Designing a nanobody against a charged helical surface

How can a binder grip helices whose exposed side chains are largely charged? Acids and bases must find partners to repay the water they lose, while the nonpolar patches between them need covering. This is the problem posed by a polymerase nucleotidyl transferase domain-containing protein from Burkholderiaceae. All structures and outcomes here are computer predictions, with nothing measured at the bench.

Target sequence: MRPSEALARHRVEVLRILDAAGVQSVRVFGSVARGEDTEESDLDLWIDAPPGFTLLDLGRLIADLKELLGVPVDIGTGFRTQRIADDVARDAKPLRVWLASMADGEGNAT

Starting nanobody: EVKLVESGGGLVQPGGSLRLSCAASGSISRFVILGWYRQTPGKQRDLVADIFSSGSAFYGDSVKGRFTISRDNTKNTVYLQMNSLKPEDTAVYYCYGKNAGGDDYWGQGTQVTVSS

Backbone model:
């Protein structure tokens, strides 16, 4: 299953996992954001880590999303290199906006 | 085959507490999500709480701060501790599970009634 299909199928559970982690700002980027993902693609997310968010919290979030979605998940934060930050600025879409466009697929295009 | 069985429901006065339990056949760690939903007559089931594999939990707005979901892997049981109960918490409470394949499992439900 492509990461885009897995996200759309599990949109409610994804948002609950993010809320449980205390993450308010999430963007999808990479092949999913461009509509180019394949069954071999990763899900690339960018978050603004909340205050006190640890690497253990990040690991838990990745693990929960990977287990739910059945696809590899990569999550970037403010600790990434400048090149990754530029990619996010170019491609990234807010996850909630992306998910809403998938949920309204029939109505959105018209 | 997986079976979910709830217990611990009953009648309680406002401000009281109840602890719901849900026993699953097989390992609870095989579920990606475990949770509790509730339903009042004529309405759809509403999420009460989810607990994920990491132990992180999500709560519905109306129960946040009053209810706590937890699990005990040694007993294959998930719990809902319900404190400061209100008449609006009156409902049938269902145990819910989702496995890695995306299959949904539902318990039979247990009645919780909060009435003065």
């Amino acid at each position: 299953m492509r990461p885009s299909e897995a996200l759309a199928r599990h949109r409610v559970e994804v948002l609950r996992i993010l809320d449980a982690a205390g993450v308010q700002s999430v963007r999808v980027f990479g092949s999913v954001a461009r509509g180019e993902d394949t069954e071999e693609s990763d899900l690339d997310l960018w978050i603004d880590a909340p205050p006190g968010f640890t690497l253990l919290d990040l690991g838990r979030l990745i693990a929960d999303l990977k287990e739910l979605l059945g696809v590899p998940v990569d999550i970037g934060t403010g600790f990434r290199t400048q090149r990754i930050a530029d990619d996010v600025a170019r491609d990234a879409k807010p996850l909630r906006v992306w998910l809403a466009s998938m949920a309204d697929g029939e109505g959105n295009a018209t | 085959e997986v079976k979910l069985v709830e217990s611990g429901g009953g009648l309680v006065q406002p401000g009281g507490s109840l602890r719901l339990s849900c026993a699953a056949s097989g390992s609870i760690s095989r579920f990606v999500i475990l949770g509790w939903y509730r339903q009042t007559p004529g309405k759809q089931r509403d999420l009460v709480a989810d607990i994920f594999s990491s132990g992180s939990a999500f709560y519905g707005d109306s129960v946040k701060g009053r209810f706590t979901i937890s699990r005990d892997n040694t007993k294959n049981t998930v719990y809902l501790q319900m404190n400061s109960l209100k008449p609006e918490d009156t409902a049938v409470y269902y145990c819910y599970g989702k496995n890695a394949g995306g299959d949904d499992y539902w318990g039979q439900g247990t009645q919780v009634t909060v009435s003065s």

Numbering runs sequentially along each chain, not by an antibody scheme. The target site has basic Arg9, Arg16 and Arg60, acidic Glu13, Asp19, Asp64 and Glu67, titratable His10, and nonpolar Ile17, Ala20 and Leu68. The nanobody faces it with its three binding loops, CDR1 to CDR3, and framework residues Tyr37 and Leu47. Each trial mutates the working design, the best so far, and is compared with it.

Trial 1. Q: The binder's Val32, in CDR1, rests on target Glu67, while Ser56, in CDR2, only grazes target Ala20 and Asp64. What does V32H/S56H do? A: It is predicted to be severely damaging, leaving no reliable binding arrangement. The imidazole rings may crowd the interface, but neither can be singled out. The starting design stays.

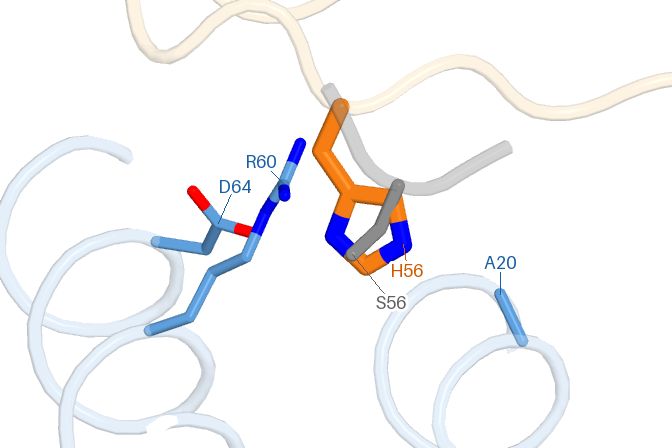
S56H near target Ala20, Arg60 and Asp64, with the old side chain gray, the new one orange and target residues blue. These views use one predicted model apiece and draw its polar contacts as dashes; the discussion ignores those that don't recur across predictions.

Trial 2. Q: In CDR2, Ser54 lies against target Arg60 and hydrogen-bonds to target Asp64 through both backbone and side chain; Ser56 makes only glancing contact. How does S54D/S56L fare? A: The modelled interface deteriorates sharply, and no dependable pose emerges. A carboxylate replacing the hydroxyl would plausibly repel Asp64, though leucine may contribute. Both mutations are dropped.

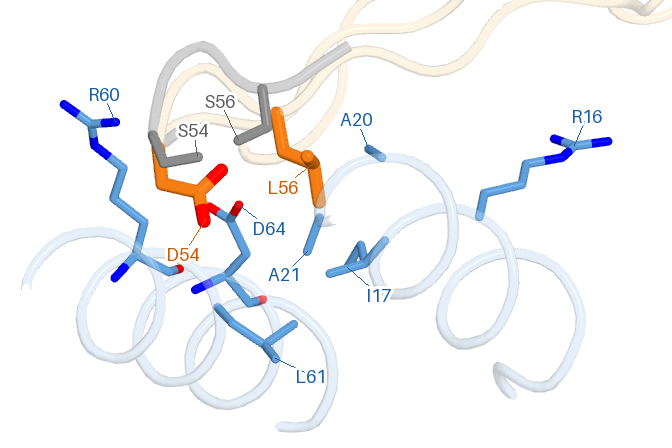
S54D/S56L laid onto the earlier pose, with target residues including Ala20, Arg60 and Asp64.

Trial 3. Q: The binder's Lys98, in CDR3, leans on target Glu13. What follows from K98R? A: Affinity is expected to fall steeply, and lysine stays. Although the charge is conserved, the complex cannot be placed with confidence, so there are no contacts to explain the result.

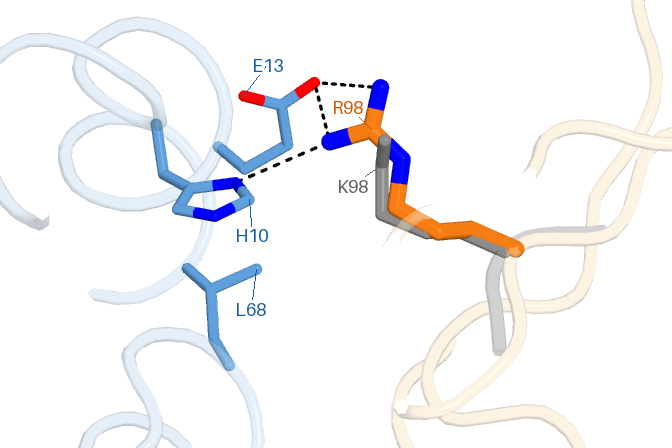
K98R with target His10, Glu13 and Leu68.

Trial 4. Q: Tyr96, at the base of CDR3, scarcely reaches target Glu13. What is the effect of Y96R? A: It is predicted to be tolerated, with no real gain, and is not kept. Arg96 forms a salt bridge with Glu13 but also approaches target Arg16, so attraction and repulsion may cancel.

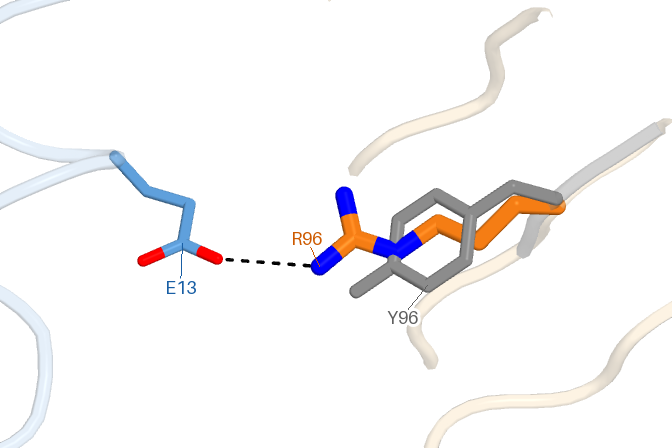
Y96R beside target Glu13.

Trial 5. Q: The ring of Phe58, in CDR2, lies against target Arg16 and Asp19. How does F58Y compare? A: The modelled interface is essentially unchanged, so phenylalanine remains. Tyrosine covers the same residues, suggesting that the ring does the work while the hydroxyl adds little.

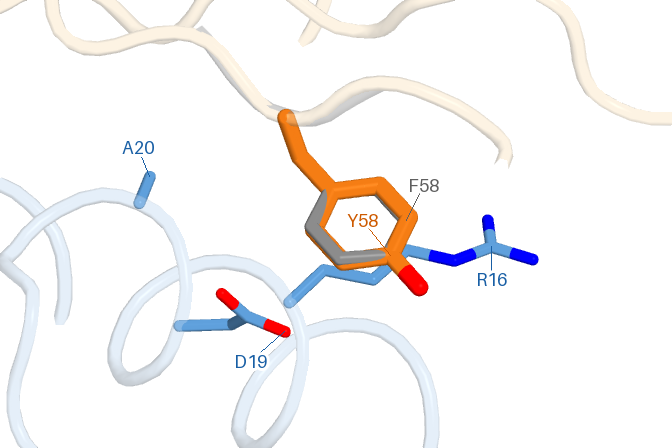
F58Y with target Arg16, Asp19 and Ala20.

Trial 6. Q: The binder's Val32 touches target Glu67, and Phe52, in CDR2, covers target Arg16, Ile17 and Ala20. What happens with V32Y/F52Y? A: The pair is predicted to be highly damaging and is discarded. No credible pose is found. A hydroxyl at 52 could be buried against nonpolar surface, or a ring at 32 could be too large; the trial cannot separate these.

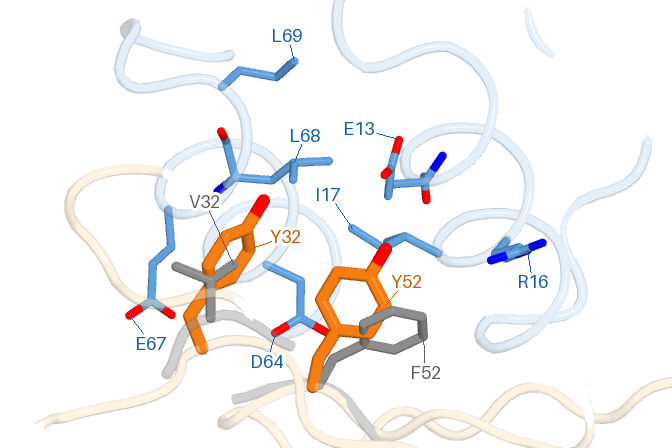
V32Y/F52Y laid onto the earlier pose, with target residues including Arg16, Ile17, Glu67 and Leu68.

Trial 7. Q: Ile33, in CDR1, sits against target Glu13. What comes of I33V? A: Expected affinity hardly moves, and the mutation is set aside. Valine keeps the Glu13 contact. The binder gains backbone hydrogen bonds from Ser53 to target Asp64 and from Gly101 to target Arg9, while Phe52 leaves target Ala20, apparently an even exchange.

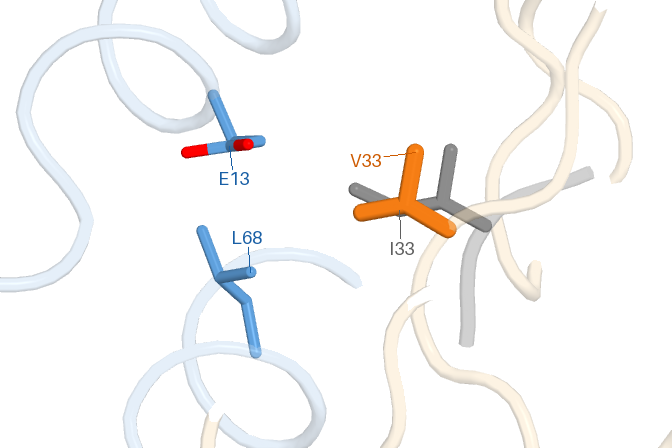
I33V with target Glu13 and Leu68.

Trial 8. Q: The binder's Val32 touches target Glu67, and Ser53, in CDR2, hydrogen-bonds to it. What does V32E/S53G do? A: The modelled interface deteriorates badly, with no trustworthy pose, and the pair is rejected. Placing an acid beside Glu67 while removing a hydrogen-bond donor could explain this, though neither mutation is isolated.

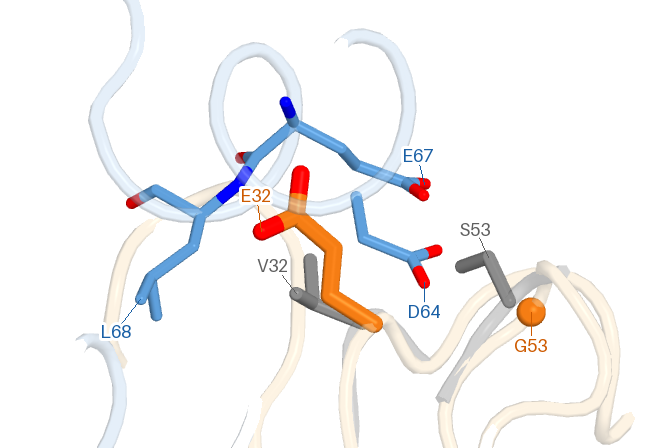
V32E/S53G laid onto the earlier pose, with target Asp64, Glu67 and Leu68.

Trial 9. Q: The binder's Val32 still rests on target Glu67. How does V32P fare? A: It is predicted to be advantageous, and Pro32 enters the working design. Proline contacts both Glu67 and target Leu68. Its compact, nonpolar ring probably suits this patch and may also steady CDR1 by restricting the backbone.

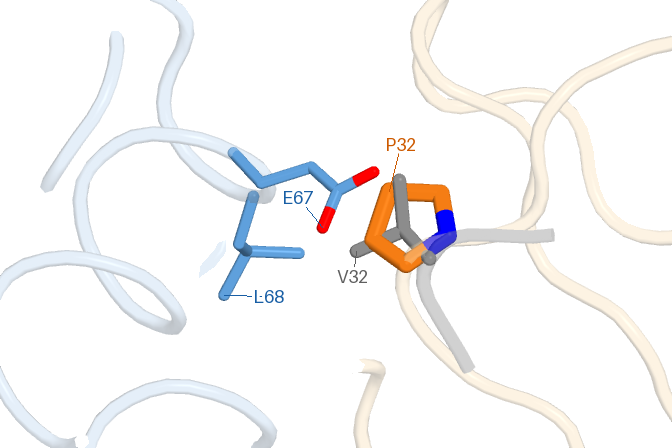
V32P with target Glu67 and Leu68.

Trial 10. Q: With Pro32 present, the binder's Lys98 both touches target Glu13 and forms a salt bridge with it. What does K98R do here? A: It is expected to reduce affinity, so lysine is retained. Arg98 preserves the Glu13 interactions and adds packing and a hydrogen bond with target His10. These contacts do not explain the decline.

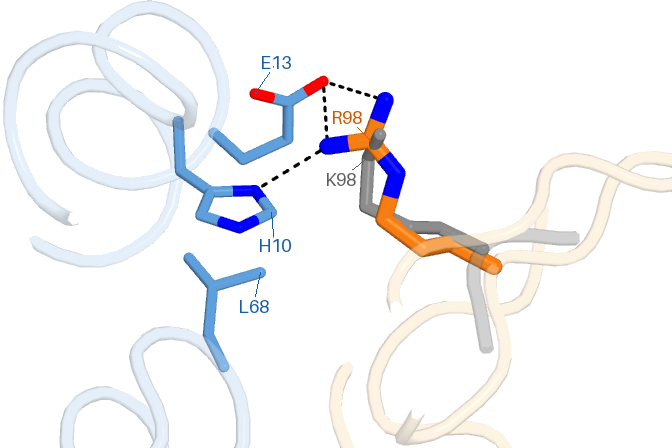
K98R with target His10, Glu13 and Leu68.

Trial 11. Q: The binder's Ile33 now touches target Glu13 and Leu68, and Phe58 lies on target Arg16 and Asp19. What is the result of I33V/F58Y? A: The modelled interface improves, and both mutations are carried forward. Val33 keeps only Glu13, while Tyr58 retains the ring's contacts. Binder Ser53 gains a backbone hydrogen bond to target Asp64, but its hydrogen bond to target Glu67 disappears, as does binder Arg30's salt bridge there. Each mutation was neutral in the starting design, so the gain may depend on their combination or on Pro32.

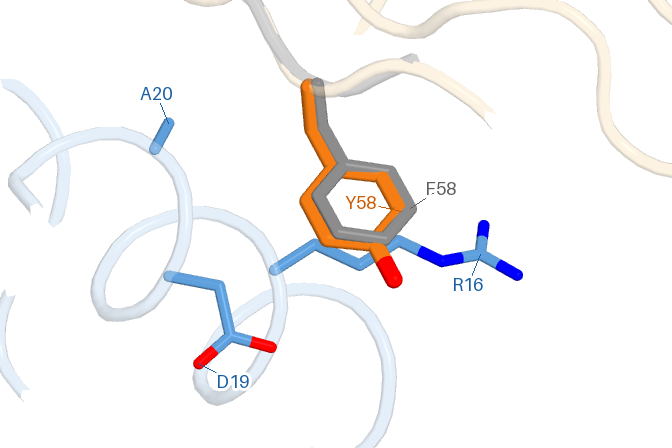
F58Y with target Arg16, Asp19 and Ala20.

Trial 12. Q: The binder's Ser54 touches target Arg60 and bonds to target Asp64 through backbone and hydroxyl. What follows from S54R? A: A large loss of affinity is expected, and serine stays. Arg54 lies along target Arg60, Ala63 and Asp64 and keeps the backbone bond, but the side-chain bond is gone and binder Phe52 leaves target Ala20. A long cation beside Arg60 seems a poor substitute for a small hydroxyl.

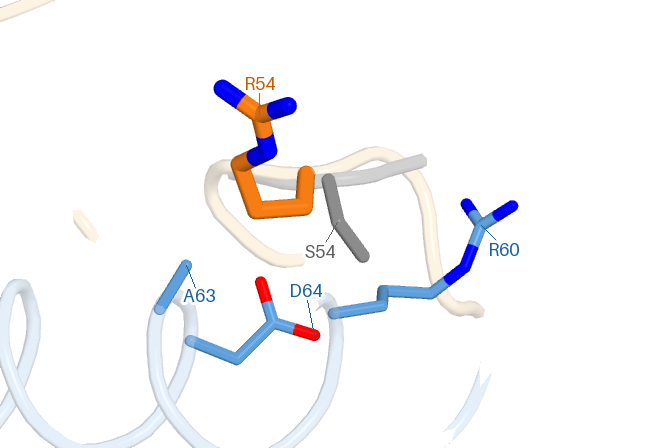
S54R with target Arg60, Ala63 and Asp64.

Trial 13. Q: The binder's Val33 touches target Glu13, while Phe52 spans target Arg16, Ile17, Ala20 and Asp64. How does V33K/F52V perform? A: It is predicted to be very damaging and is not adopted. The complex has no convincing pose. Removing the ring probably leaves a gap at the centre of the interface, although lysine might also fit poorly at 33.

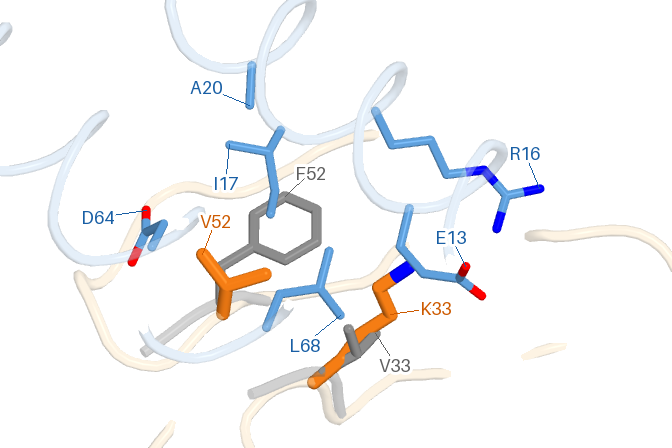
V33K/F52V laid onto the earlier pose, with target residues including Glu13, Arg16, Ile17 and Ala20.

Trial 14. Q: Asp50, in CDR2, forms a salt bridge with target Arg16, and Gly102, in CDR3, brushes target Arg9 and His10. What does D50T/G102S bring? A: The modelled interface deteriorates, so both are dropped. The binder shifts: Thr50 has no lasting partner, Ser102 skims target Leu69 and Gly70, and binder Tyr37 switches its hydrogen bond from Arg16 to target Glu13. Binder Val33 moves from Glu13 to target Glu67, which Phe52 also reaches, and Pro32 loses target Leu68. The salt bridge may have anchored the pose, though G102S could share responsibility.

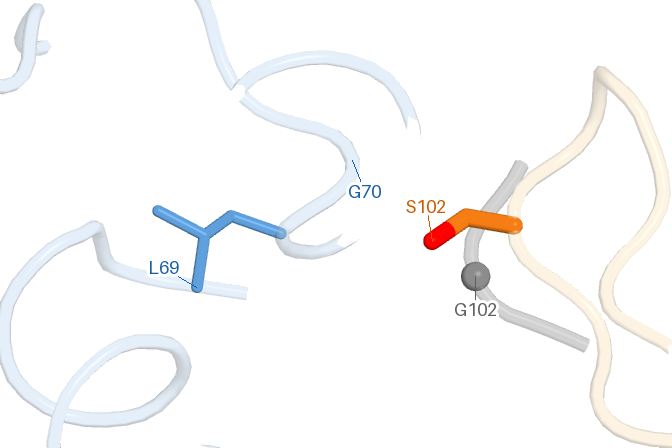
G102S near target Leu69 and Gly70, with the old binder laid onto the new pose.

Trial 15. Q: The binder's Asp50 pairs with target Arg16, and Ser56 lightly touches target Ala20 and Asp64. What about D50Y/S56M? A: The pair is expected to reduce affinity greatly and is discarded. Tyr50 contacts and hydrogen-bonds to Arg16, and Met56 reaches target Ala21, Leu61 and Asp64. However, binder Tyr37 loses its bond to Arg16, and Ser53 trades its backbone bond with Asp64 for a bond to target Glu67. Extra packing apparently cannot replace the charge pair, although methionine's bulk may also hurt.

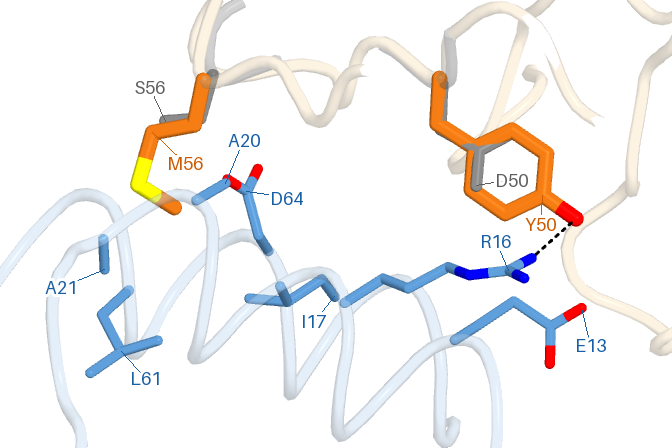
D50Y/S56M with target residues including Arg16, Ala21, Leu61 and Asp64.

Trial 16. Q: The binder's Tyr96 is just within reach of target Glu13, which Lys98 holds by packing and a salt bridge. What does Y96R/K98R do? A: It is predicted to be advantageous, and both arginines join the working design. Each forms a salt bridge with Glu13, although Arg96 sits near target Arg16. Arg98 also lies against target His10 and hydrogen-bonds to it and to the backbone of target Arg9. Neither mutation helped alone in earlier designs, so this network may need both arginines, the intervening mutations, or all of these together.

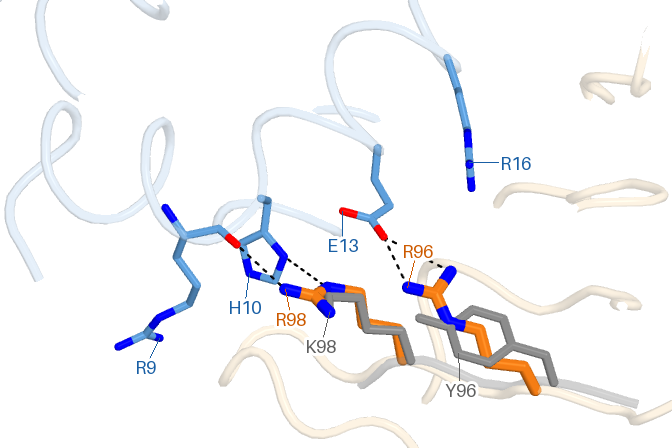
Y96R/K98R with target Arg9, His10, Glu13 and Arg16.

Trial 17. Q: The binder's Pro32 touches target Glu67 and Leu68, and Val33 touches target Glu13. What happens when P32V/V33I restores the original CDR1? A: Expected affinity falls, and Pro32 and Val33 remain. Val32 reaches the same residues as proline, Ile33 adds Leu68, and binder Ser53 gains a hydrogen bond to target Asp64, but binder Gly101 loses its backbone bond to target Arg9. Since valine also reaches Leu68, proline's benefit may lie more in loop shape than in that contact.

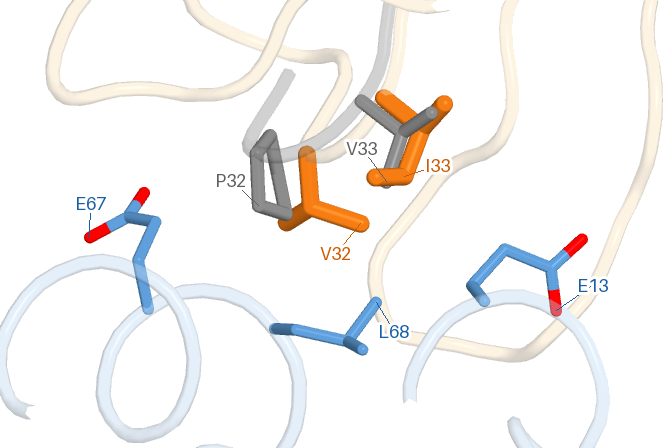
P32V/V33I with target Glu13, Glu67 and Leu68.

Trial 18. Q: In CDR2, Ser53 touches target Glu67 and makes a backbone hydrogen bond to target Asp64, while Ala57 grazes target Ala20. How does S53G/A57I fare? A: It is predicted to be tolerated without benefit, leaving the working design unchanged. Gly53 loses Glu67 but keeps the backbone bond, Ile57 remains peripheral, and binder Ser56 gains a hydrogen bond to Asp64. The side chain at 53 seems dispensable here, which points toward V32E as the problem in trial 8.

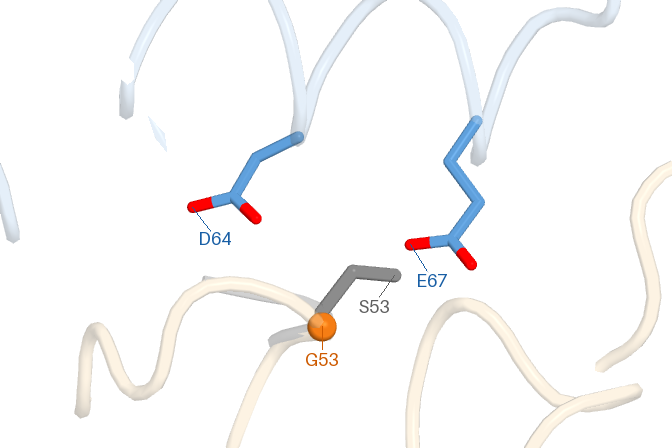
S53G with target Asp64 and Glu67.

Trial 19. Q: The binder's Ser54 still touches target Arg60 and hydrogen-bonds to target Asp64. What does S54D do alone? A: The modelled interface deteriorates drastically, with no reliable pose, so serine stays. Repulsion from Asp64 probably outweighs any attraction to Arg60. Together with S54R, this suggests that the position needs a small, neutral hydrogen-bond donor.

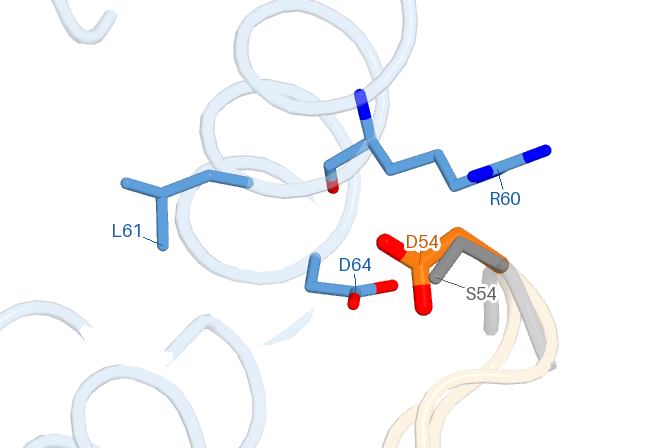
S54D laid onto the earlier pose, with target Arg60, Leu61 and Asp64.

The best design overall comes from trial 16 and carries V32P/I33V/F58Y/Y96R/K98R. Its interface is confidently modelled and predicted to be far better than the starting one.

Final nanobody: EVKLVESGGGLVQPGGSLRLSCAASGSISRFPVLGWYRQTPGKQRDLVADIFSSGSAYYGDSVKGRFTISRDNTKNTVYLQMNSLKPEDTAVYYCRGRNAGGDDYWGQGTQVTVSS

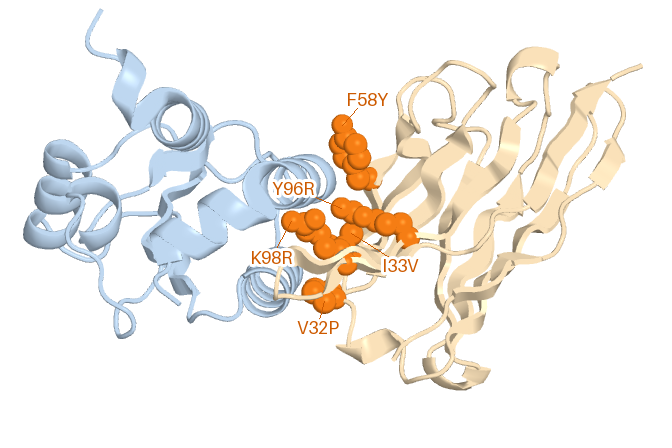
The final complex, with the target pale blue, the binder pale orange and side chains that differ from the start as orange spheres.

What does this target want from a binder? Around target Arg16, the predictions favor an acid at binder position 50, supported by Tyr37, Leu47 and an aromatic ring at 58. Phe52 covers target Arg16 and Ile17, and target Asp64 is best met by Ser54 and the backbone at 53. In CDR1, compact Pro32 suits target Glu67 and Leu68, with Val33 against target Glu13. In that setting, paired arginines at 96 and 98 are favored for Glu13, while Arg98 and the backbone of binder Ala100 and Gly101 engage target Arg9 and His10.

The predictions disfavor either charge at binder position 54, and arginine at 98 without its partner at 96. They also caution against replacing Asp50 or Phe52, putting an acid or aromatic ring at 32, and enlarging Ser56, although those mutations were tested only in pairs. Added contacts alone do not ensure a better modelled interface, and a mutation that does little by itself can be worth retesting once its neighbours change.